# Side-chain changes in an antibody Fv directed at a UrcA family protein

The target was a UrcA family protein from an Alphaproteobacteria bacterium.

Target sequence: MSRQLTLQATLILFLSAGPSAACDPEEMINELRAQCRDAITSAVTLIEPLKPALAAPDRNTVESKIKEATELCNSDKYSDGYTVTAKLARFIGHLEARSGIAPQL

Starting Fv, numbered sequentially along its heavy (H:) and light (L:) chains: VH: QVQLVQSGGGVVQPRRSLRLSCAASGFTLRDYSMHWVRQAPGKGLEWVAVISASGRYIYYADSVKGRFTVSRDNSKNTLYLQMNSLRAEDTSVYYCARLQFFDPSGGSFYLYLDTWGQGTLVTVSS VL: QPVLTQPPSASGSPGQRVTISCSGSSSNIGSAGVNWYQQLPGTAPKLLIYSNDERPSGVPDRFSGSKSGTSASLAISGLQSEDEAVYYCAARDASRFSVWVFGGGTKLTVL

In silico complex, binder last:
């Protein structure tokens, strides 16, 4: 899954560039990194309301996954970073349900 | 060294336009969400707008929505605020600021504005 | 009007400890990290405290922050004349995506 997501994200960027713009590998990589970092920012945004009530195991899991995703986004493993972030978002949804906090949409 | 250097302010008449610039150095602008915050003379701070790192998520305060546009030029590492249909109540010092969440200690992943530009005064007067 | 409530002024003598309060709601301070900014006259705000109680590099440890429920506090010990400034609390608004809310600022006078 992770390697295929990285390849598909790369291909999506090529398709969005349009015919008059040459596919520049450095610009494609920079765009993938920026989108990867946007996903992390969104996850941190979603977890903020939950943090005061998190038990230590759940807080440690969230912090570990944010750190892991950040390292992946910074080391050209964007598909893996997206995968970690998507799994983290699913975990955040579980935490919202346990805490009685309405999901942020 | 991380730095935000602003330019483009001045005195303008109501209903005119002005574009503010915020040049980043010491970091790549497109790696961060960037915010605009303003401060009317003698008043407190008011959030204005945000653009995400990818530029795909852009949000505005209700007081400026439809009149202000955030953009950036990645080749110049520069953030912009286009202000149209200016009103007297838009008179403020405008700051750009960088969003951060990283905490090297690992104990806190809250969002905060870590670096601010020096501010640019916009005066709207007739 | 500011969303977060701060006293408009505070004062103390050199060497004393001063606290500045910040009161909000469950949708901001109760749901987000609290930041504190120092604004010296004629300058941009400078980050003083982030994530409730963390200090950036270069901020002396005589500045400390805390949060309880929907209220936050900035404490300045060993007060010095250069601490004379306006102090703002800030938090994200969890009810609105990507919005920052600020206190009205507290003007600290060193006597």
């Amino acid at each position: 899954m992770s390697r295929q997501l990285t390849l598909q994200a790369t291909l999506i960027l090529f398709l969005s560039a349009g015919p008059s713009a040459a596919c520049d590998p450095e610009e494609m990589i920079n765009e993938l990194r920026a989108q990867c970092r946007d996903a992390i920012t969104s996850a941190v945004t979603l977890i903020e309301p939950l943090k005061p009530a998190l038990a230590a195991p759940d807080r440690n899991t969230v912090e570990s996954k944010i750190k892991e995703a950040t390292e992946l986004c910074n080391s050209d493993k964007y598909s893996d970073g997206y995968t970690v972030t998507a799994k983290l978002a699913r975990f955040i949804g579980h935490l919202e349900a346990r805490s009685g906090i309405a999901p942020q949409l | 060294q991380v730095q935000l250097v602003q330019s483009g302010g001045g005195v303008v008449q109501p209903r005119r336009s002005l574009r503010l610039s915020c040049a980043a150095s010491g970091f790549t602008l497109r790696d961060y969400s960037m915010h605009w915050v303003r401060q009317a003379p003698g008043k407190g701070l008011e959030w204005v707008a945000v653009i995400s790192a990818s530029g795909r998520y852009i949000y505005y305060a209700d007081s400026v929505k439809g009149r202000f546009t955030v953009s950036r030029d990645n080749s110049k590492n520069t953030l912009y605020l286009q202000m149209n249909s200016l009103r007297a109540e838009d008179t403020s010092v405008y700051y750009c600021a960088r969003l951060q969440f990283f905490d090297p200690s690992g104990g806190s992943f809250y969002l905060y504005l870590d670096t601010w530009g020096q501010g640019t005064l916009v005066t709207v007067s007739s | 009007q500011p969303v977060l409530t701060q006293p408009p002024s505070a004062s103390g003598s050199p060497g004393q400890r001063v606290t500045i309060s910040c009161s909000g709601s469950s949708s901001n301070i109760g749901s987000a990290g609290v930041n504190w900014y120092q604004q010296l006259p004629g300058t941009a705000p400078k980050l003083l405290i982030y994530s409730n109680d963390e200090r950036p590099s270069g901020v002396p440890d005589r500045f400390s922050g805390s949060k309880s429920g929907t209220s936050a506090s900035l404490a300045i010990s060993g007060l010095q004349s250069e601490d004379e400034a306006v102090y703002y609390c800030a938090a994200r608004d969890a009810s609105r995506f990507s919005v920052w809310v600020f206190g009205g600022g507290t003007k600290l006078t060193v006597l």

All structures and binding outcomes described here came from computation, and none from experiment.

## The heavy-chain binding surface

In the first step, the CDR-H2 substitution H:Y57Q was predicted to strengthen binding. The tyrosine had only grazed target D38 (target residues carry no prefix), and the glutamine lay just as loosely against S42. Next door, however, H:R56 gained a salt bridge with E31, so removing the ring may have helped by letting its neighbour reach that acid. The variant became the parent, the leading design on which each subsequent step was built and against which it was judged.

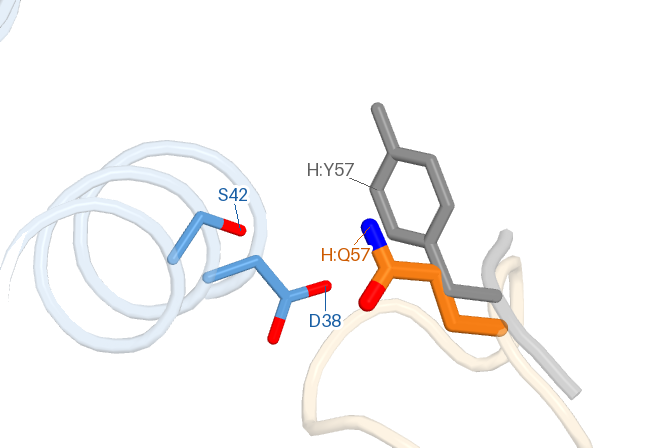
H:Y57Q near D38 and S42, with the old side chain in gray, the new one in orange and target residues in blue. In every panel, a dashed line is a polar contact in that particular model; only those that persist from model to model count as bonds in the text.

Modelled binding with H:L111Y, in CDR-H3, worsened sharply. The leucine had rested against V44, T45 and E48, with a backbone hydrogen bond to E48. The variant could not be placed reliably on the target, so its contacts were unknown, but a rigid phenol ring was plausibly too large for this patch of helix. Leucine was retained.

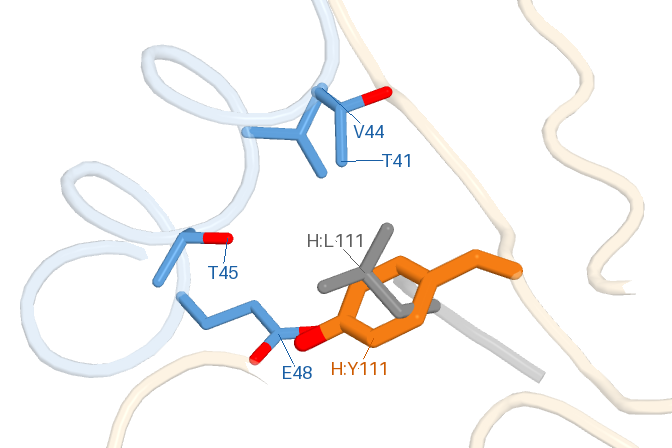
H:L111Y laid onto the parent's pose, with T41, V44, T45 and E48.

Predicted affinity after the paired substitutions H:Y32R and H:S54G was greatly reduced. Again no dependable bound structure emerged. In the parent, H:Y32 of CDR-H1 had skimmed R37, while H:S54 of CDR-H2 had touched A34 and Q35 and hydrogen-bonded to D38 through backbone and side chain. Arginine could have been repelled by R37, and glycine could have loosened the loop over D38, but these effects were not separable. Both substitutions were dropped.

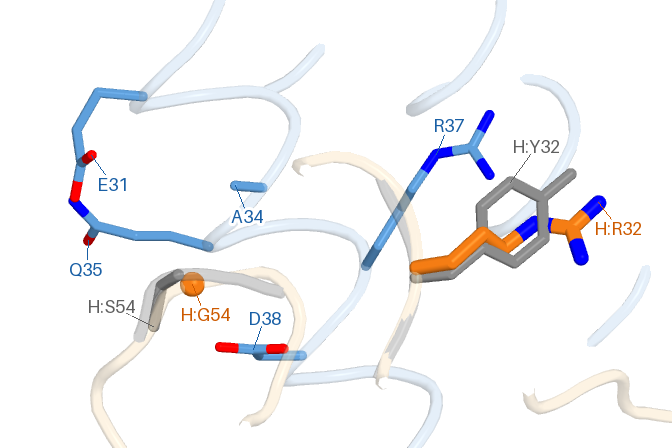
H:Y32R and H:S54G laid onto the parent's pose, with A34, Q35, R37 and D38.

## CDR-H3 and the loops flanking it

The L:S31R variant, set against the parent, was a weaker predicted binder and was discarded. Arginine kept the serine's contact between CDR-L1 and P49 but found no acidic partner. Elsewhere H:F102 reached K67, while H:L111 lost its backbone hydrogen bond to E48 and L:F97 left T45. An unpaired charge at this edge may have unsettled the surrounding loops.

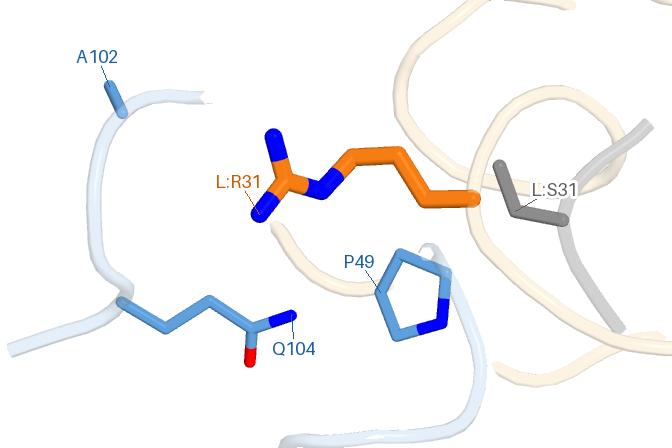
L:S31R with P49, A102 and Q104.

When H:S33Q and H:Q100N were introduced together, computed binding improved. In CDR-H1, position 33 exchanged a marginal contact with D38 for an equally marginal one with T41. Position 100, in CDR-H3, made no lasting contact with the target in either form. The contacts therefore did not explain the gain, and neither substitution could be credited alone. Both were carried forward.

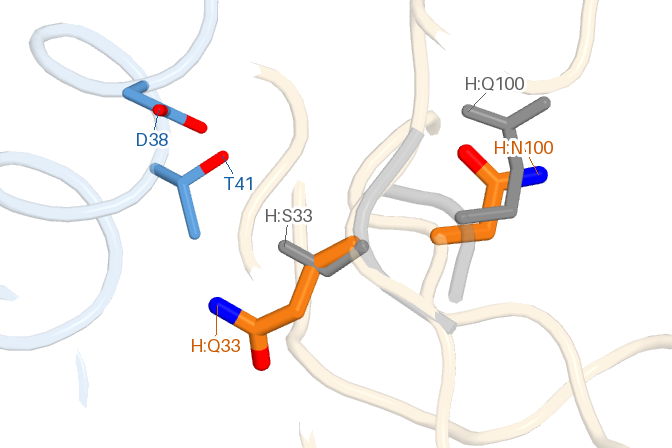
H:S33Q and H:Q100N with D38 and T41.

Following H:F101I and H:G107D, both in CDR-H3, the complex showed improved predicted binding. H:F101 had spanned I40, V44 and I66, whereas the smaller isoleucine settled against I40 and T41. H:G107 had merely brushed E63, but aspartate formed a salt bridge with K67. Meanwhile H:Y110 lost contact with K51, and H:L111 gave up its backbone hydrogen bond to E48. A closer fit at T41, the new charge pair, or both may have outweighed those losses. The pair entered the parent.

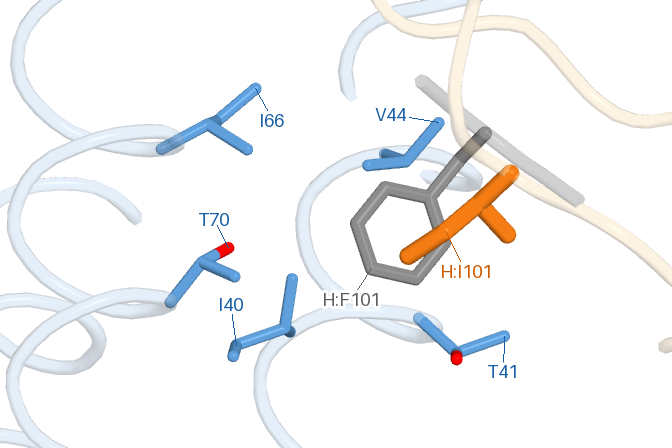
H:F101I with I40, T41, V44, I66 and T70.

The combination of L:A32Y and L:F97P was predicted to leave binding essentially unchanged. Where alanine had hardly reached E48, tyrosine lay across T45, E48 and P49 and hydrogen-bonded to Q104 and the T45 backbone. In CDR-L3, however, proline surrendered the phenylalanine's contacts with S42 and T45, and L:R92 lost its salt bridge with E48. An extensive new set of contacts thus brought no net benefit, and the parent stood.

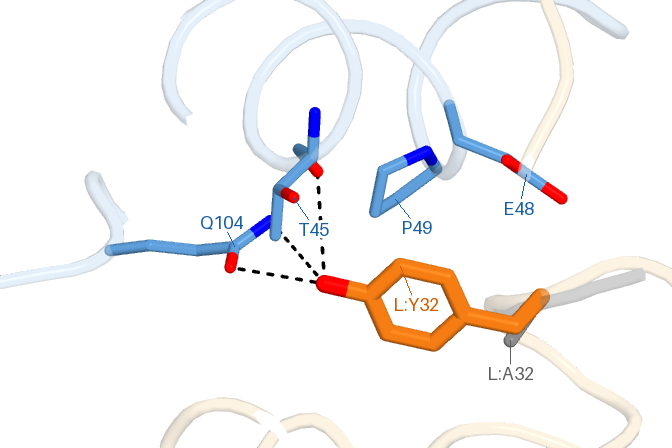
L:A32Y with T45, E48, P49 and Q104.

Modelled binding with H:L99I and H:F102V worsened greatly, and the pair was rejected. H:L99 had lightly touched T41, and the H:F102 ring had lain against R37 and T70. Neither replacement held a contact with the target, and the salt bridge from H:D107 to K67 also disappeared. Both new residues branch at the beta carbon, which restricts the backbone, so one or both may have reshaped CDR-H3.

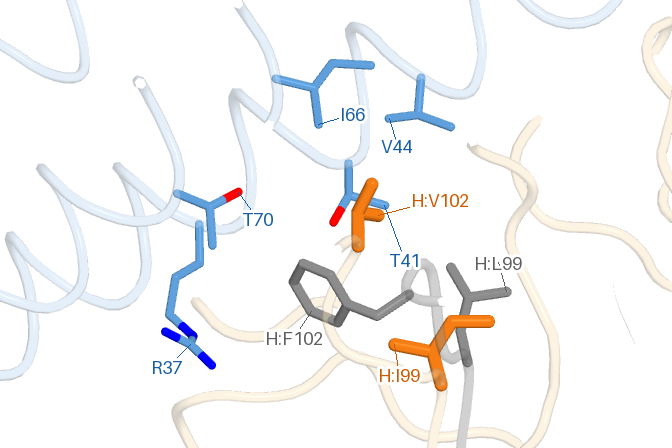
H:L99I and H:F102V with R37, T41, V44, I66 and T70.

Predicted affinity after H:D107Q and H:F109Y was about the same. Tyrosine reproduced the phenylalanine's packing against V44, I66 and K67 and its backbone hydrogen bond to K51, suggesting room for a hydroxyl. Glutamine lost the K67 salt bridge and only skirted E63. Unless the tyrosine compensated, that charge pair contributed less than its appearance implied. Neither substitution was kept.

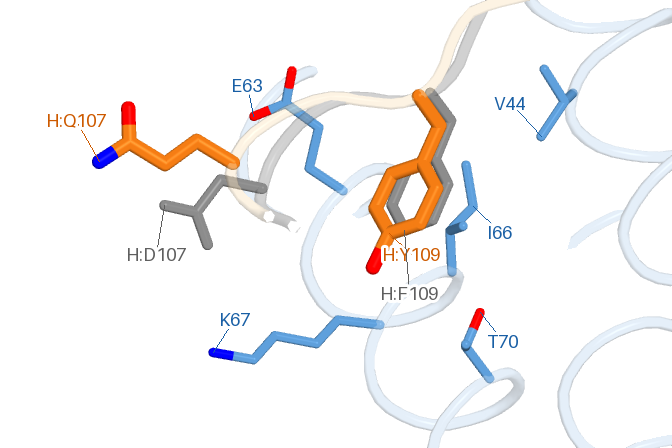
H:D107Q and H:F109Y with V44, E63, I66 and K67.

The L:R96S variant was computed to bind about as well as the parent and was not adopted. Neither arginine nor serine at this CDR-L3 position engaged the target consistently, which probably explained why removing the charge mattered so little.

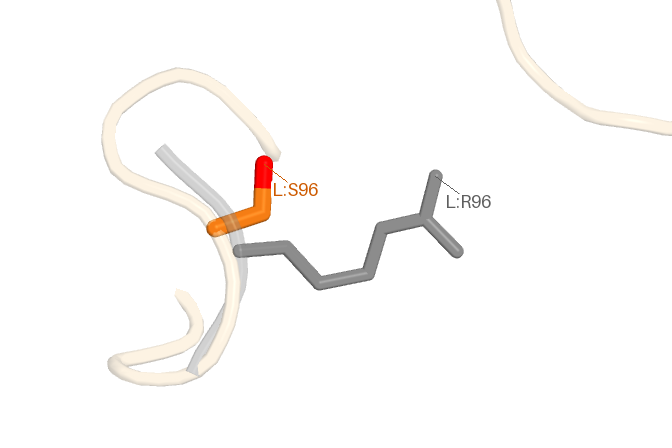
L:R96S, with no target residue near enough to be drawn.

## The heavy- and light-chain margins of the site

When H:R30L was introduced into CDR-H1, predicted binding improved. Arginine had formed a salt bridge with E27 and touched N30. Leucine gave up the bridge but lay along N30, R33 and A34. Exposed salt bridges often yield little because water competes for both partners, so covering the A34 methyl group and the aliphatic stem of R33 may have been worth more. Removing a positive charge near R33 could also have helped. The substitution was carried forward.

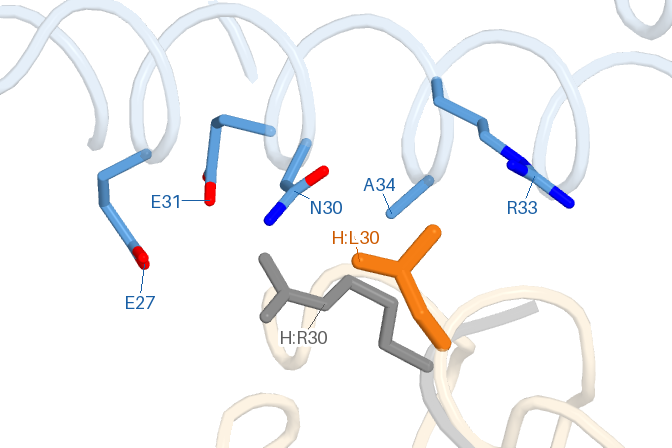
H:R30L with E27, N30, E31, R33 and A34.

Following L:F97L, the complex showed essentially unchanged predicted binding. The phenylalanine in this parent rested against T45 and Q104, whereas leucine kept only a glancing contact with Q104. L:G33 also lost a backbone hydrogen bond to E48. These peripheral interactions appeared to carry little weight, and the parent was retained.

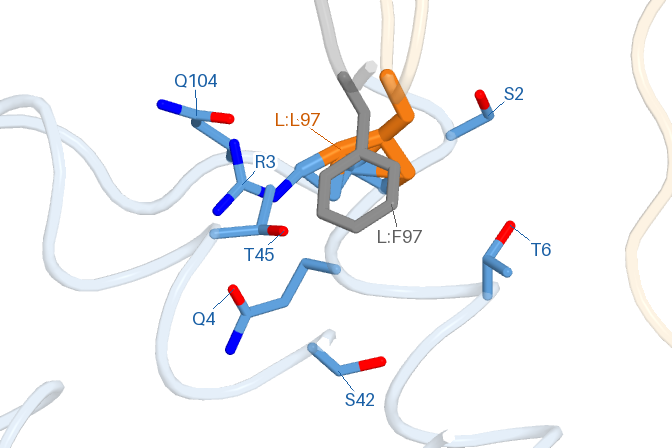
L:F97L with S42, T45 and Q104.

Together, H:I101V and L:A32V were predicted to make little difference to binding. Valine at H:101 preserved the packing against T41, while valine at L:32 met E48 more fully than alanine had. L:R92 gained a hydrogen bond to the T45 backbone, and H:L111 lost contact with E48. Small aliphatic exchanges seemed to redistribute the contacts without improving them, and neither was adopted.

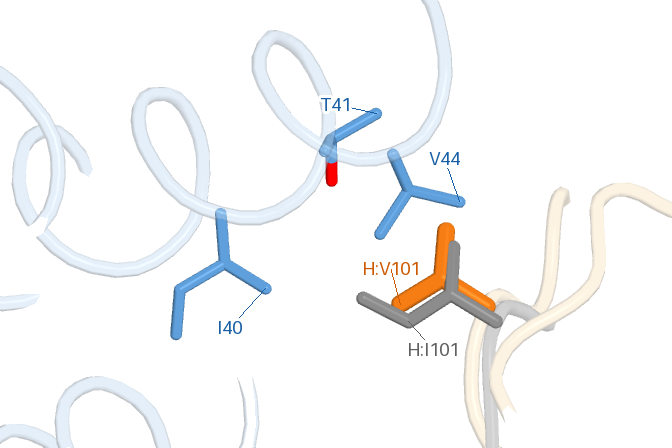
H:I101V with I40, T41 and V44.

Modelled binding with H:D31F and H:I101Q worsened. In CDR-H1, H:D31 had formed salt bridges with R33 and R37 and a backbone hydrogen bond to R37; phenylalanine merely leaned against these arginines. Glutamine at H:101 stayed against T41 and added a hydrogen bond to it. Further away, H:S108 bonded to E63, H:F109 shifted from K67 towards I47 and K51, and L:G33 lost its bond to E48. Leaving the arginines without their acidic partner was the likeliest cost, although the glutamine's effect was not isolated. Both were discarded.

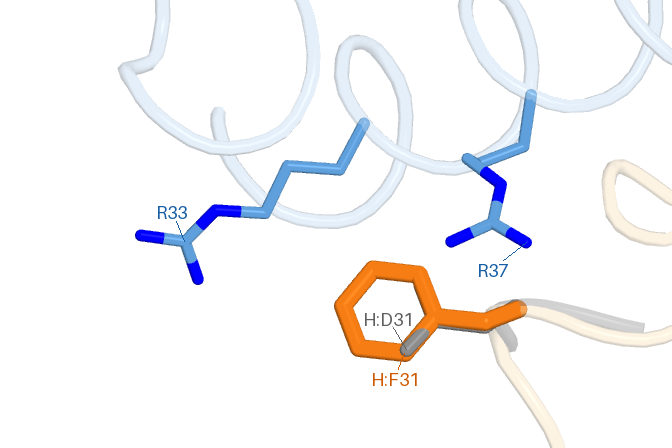
H:D31F with R33 and R37.

Predicted affinity after L:F97P, now made alone, was effectively unchanged. Proline reduced the ring's packing against T45 and Q104 to faint contact. Like the leucine result, this suggested that the position needed no aromatic side chain, and that the earlier proline had probably not masked a large benefit from L:A32Y. The parent remained in place.

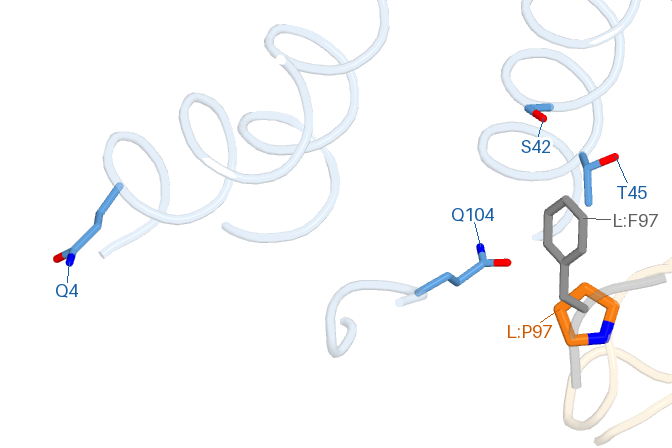
L:F97P with S42, T45 and Q104.

The L:S31L variant was an equivalent predicted binder and was not taken forward. Leucine contacted P49 as serine had, and L:R92 gained hydrogen bonds to Q104 and the T45 backbone. Since a larger neutral residue was tolerated here, the earlier penalty for arginine more plausibly reflected its charge or long reach than bulk alone.

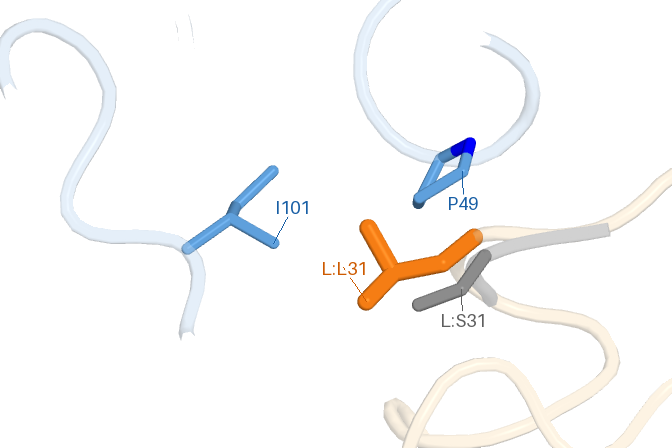
L:S31L with P49 and I101.

When H:S54N and H:F102Q were introduced, computed binding stayed about level. Asparagine kept the A34 contact and the backbone hydrogen bond to D38, but lost Q35 and the side-chain bond to D38. Glutamine left R37 and only grazed T70. In addition, H:D31 lost its salt bridge with R37 and H:S52 its hydrogen bond to D38, while L:A32 gained contact with E48. The contacts did not explain this tolerance. It did suggest that losing the H:S54 hydroxyl or the H:F102 ring could not by itself account for the earlier large declines. Neither substitution was kept.

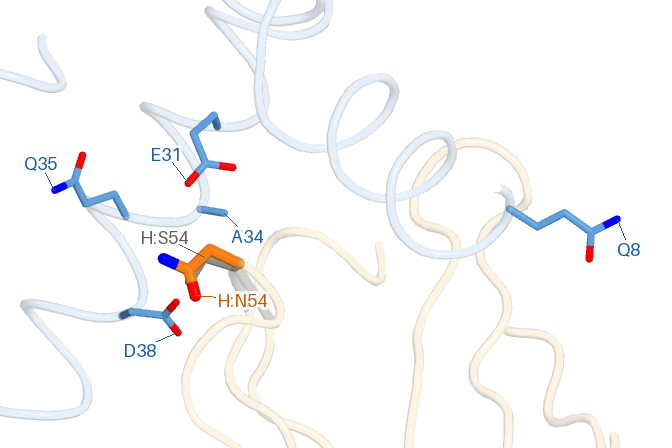
H:S54N with E31, A34, Q35 and D38.

## The interface as a whole

The best design overall carried H:R30L, H:S33Q, H:Y57Q, H:Q100N, H:F101I and H:G107D, with the original light chain. It was predicted to bind far better than the starting Fv, and its interface was modelled with confidence.

Final sequence: VH: QVQLVQSGGGVVQPRRSLRLSCAASGFTLLDYQMHWVRQAPGKGLEWVAVISASGRQIYYADSVKGRFTVSRDNSKNTLYLQMNSLRAEDTSVYYCARLNIFDPSGDSFYLYLDTWGQGTLVTVSS VL: QPVLTQPPSASGSPGQRVTISCSGSSSNIGSAGVNWYQQLPGTAPKLLIYSNDERPSGVPDRFSGSKSGTSASLAISGLQSEDEAVYYCAARDASRFSVWVFGGGTKLTVL

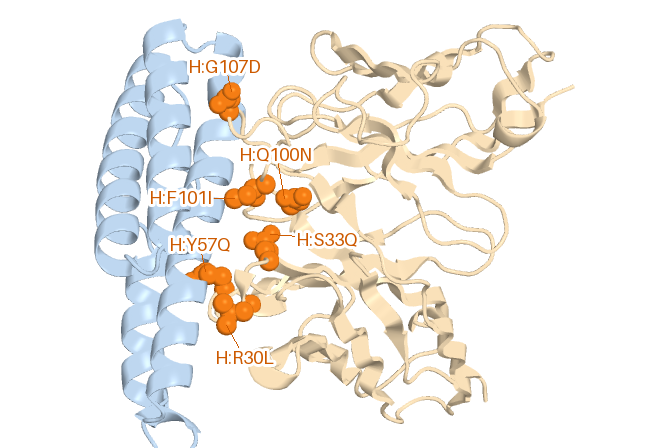
The final complex, with the target in pale blue, the binder in pale orange and side chains that differ from the start as orange spheres.

The predictions favoured a binder whose heavy chain followed the target helix from N30 to E48 and matched its changing chemistry. At one end, they preferred leucine to arginine at H:30 over N30, R33 and A34, and supported an acid at H:31 facing R33 and R37. D38 was met by hydrogen bonds from H:S52 to H:S54, with the backbone bonds the most persistent. Glutamine was preferred to tyrosine at H:57, leaving H:R56 paired with E31.

In CDR-H3, the models favoured a compact aliphatic residue at H:101 against T41, leucine at H:111 over V44, T45 and E48, and an aromatic ring at H:109 against V44, I66 and K67. H:D107 paired with K67 and H:F102 covered R37 and T70, although each could be replaced as part of a pair without a clear predicted cost. The light chain bordered T45, E48, P49 and Q104, where added contacts brought no computed gain.

The predictions argued against tyrosine at H:111 and arginine at L:31. They also disfavoured three combinations whose members were never tested singly: H:Y32R with H:S54G, H:L99I with H:F102V, and H:D31F with H:I101Q.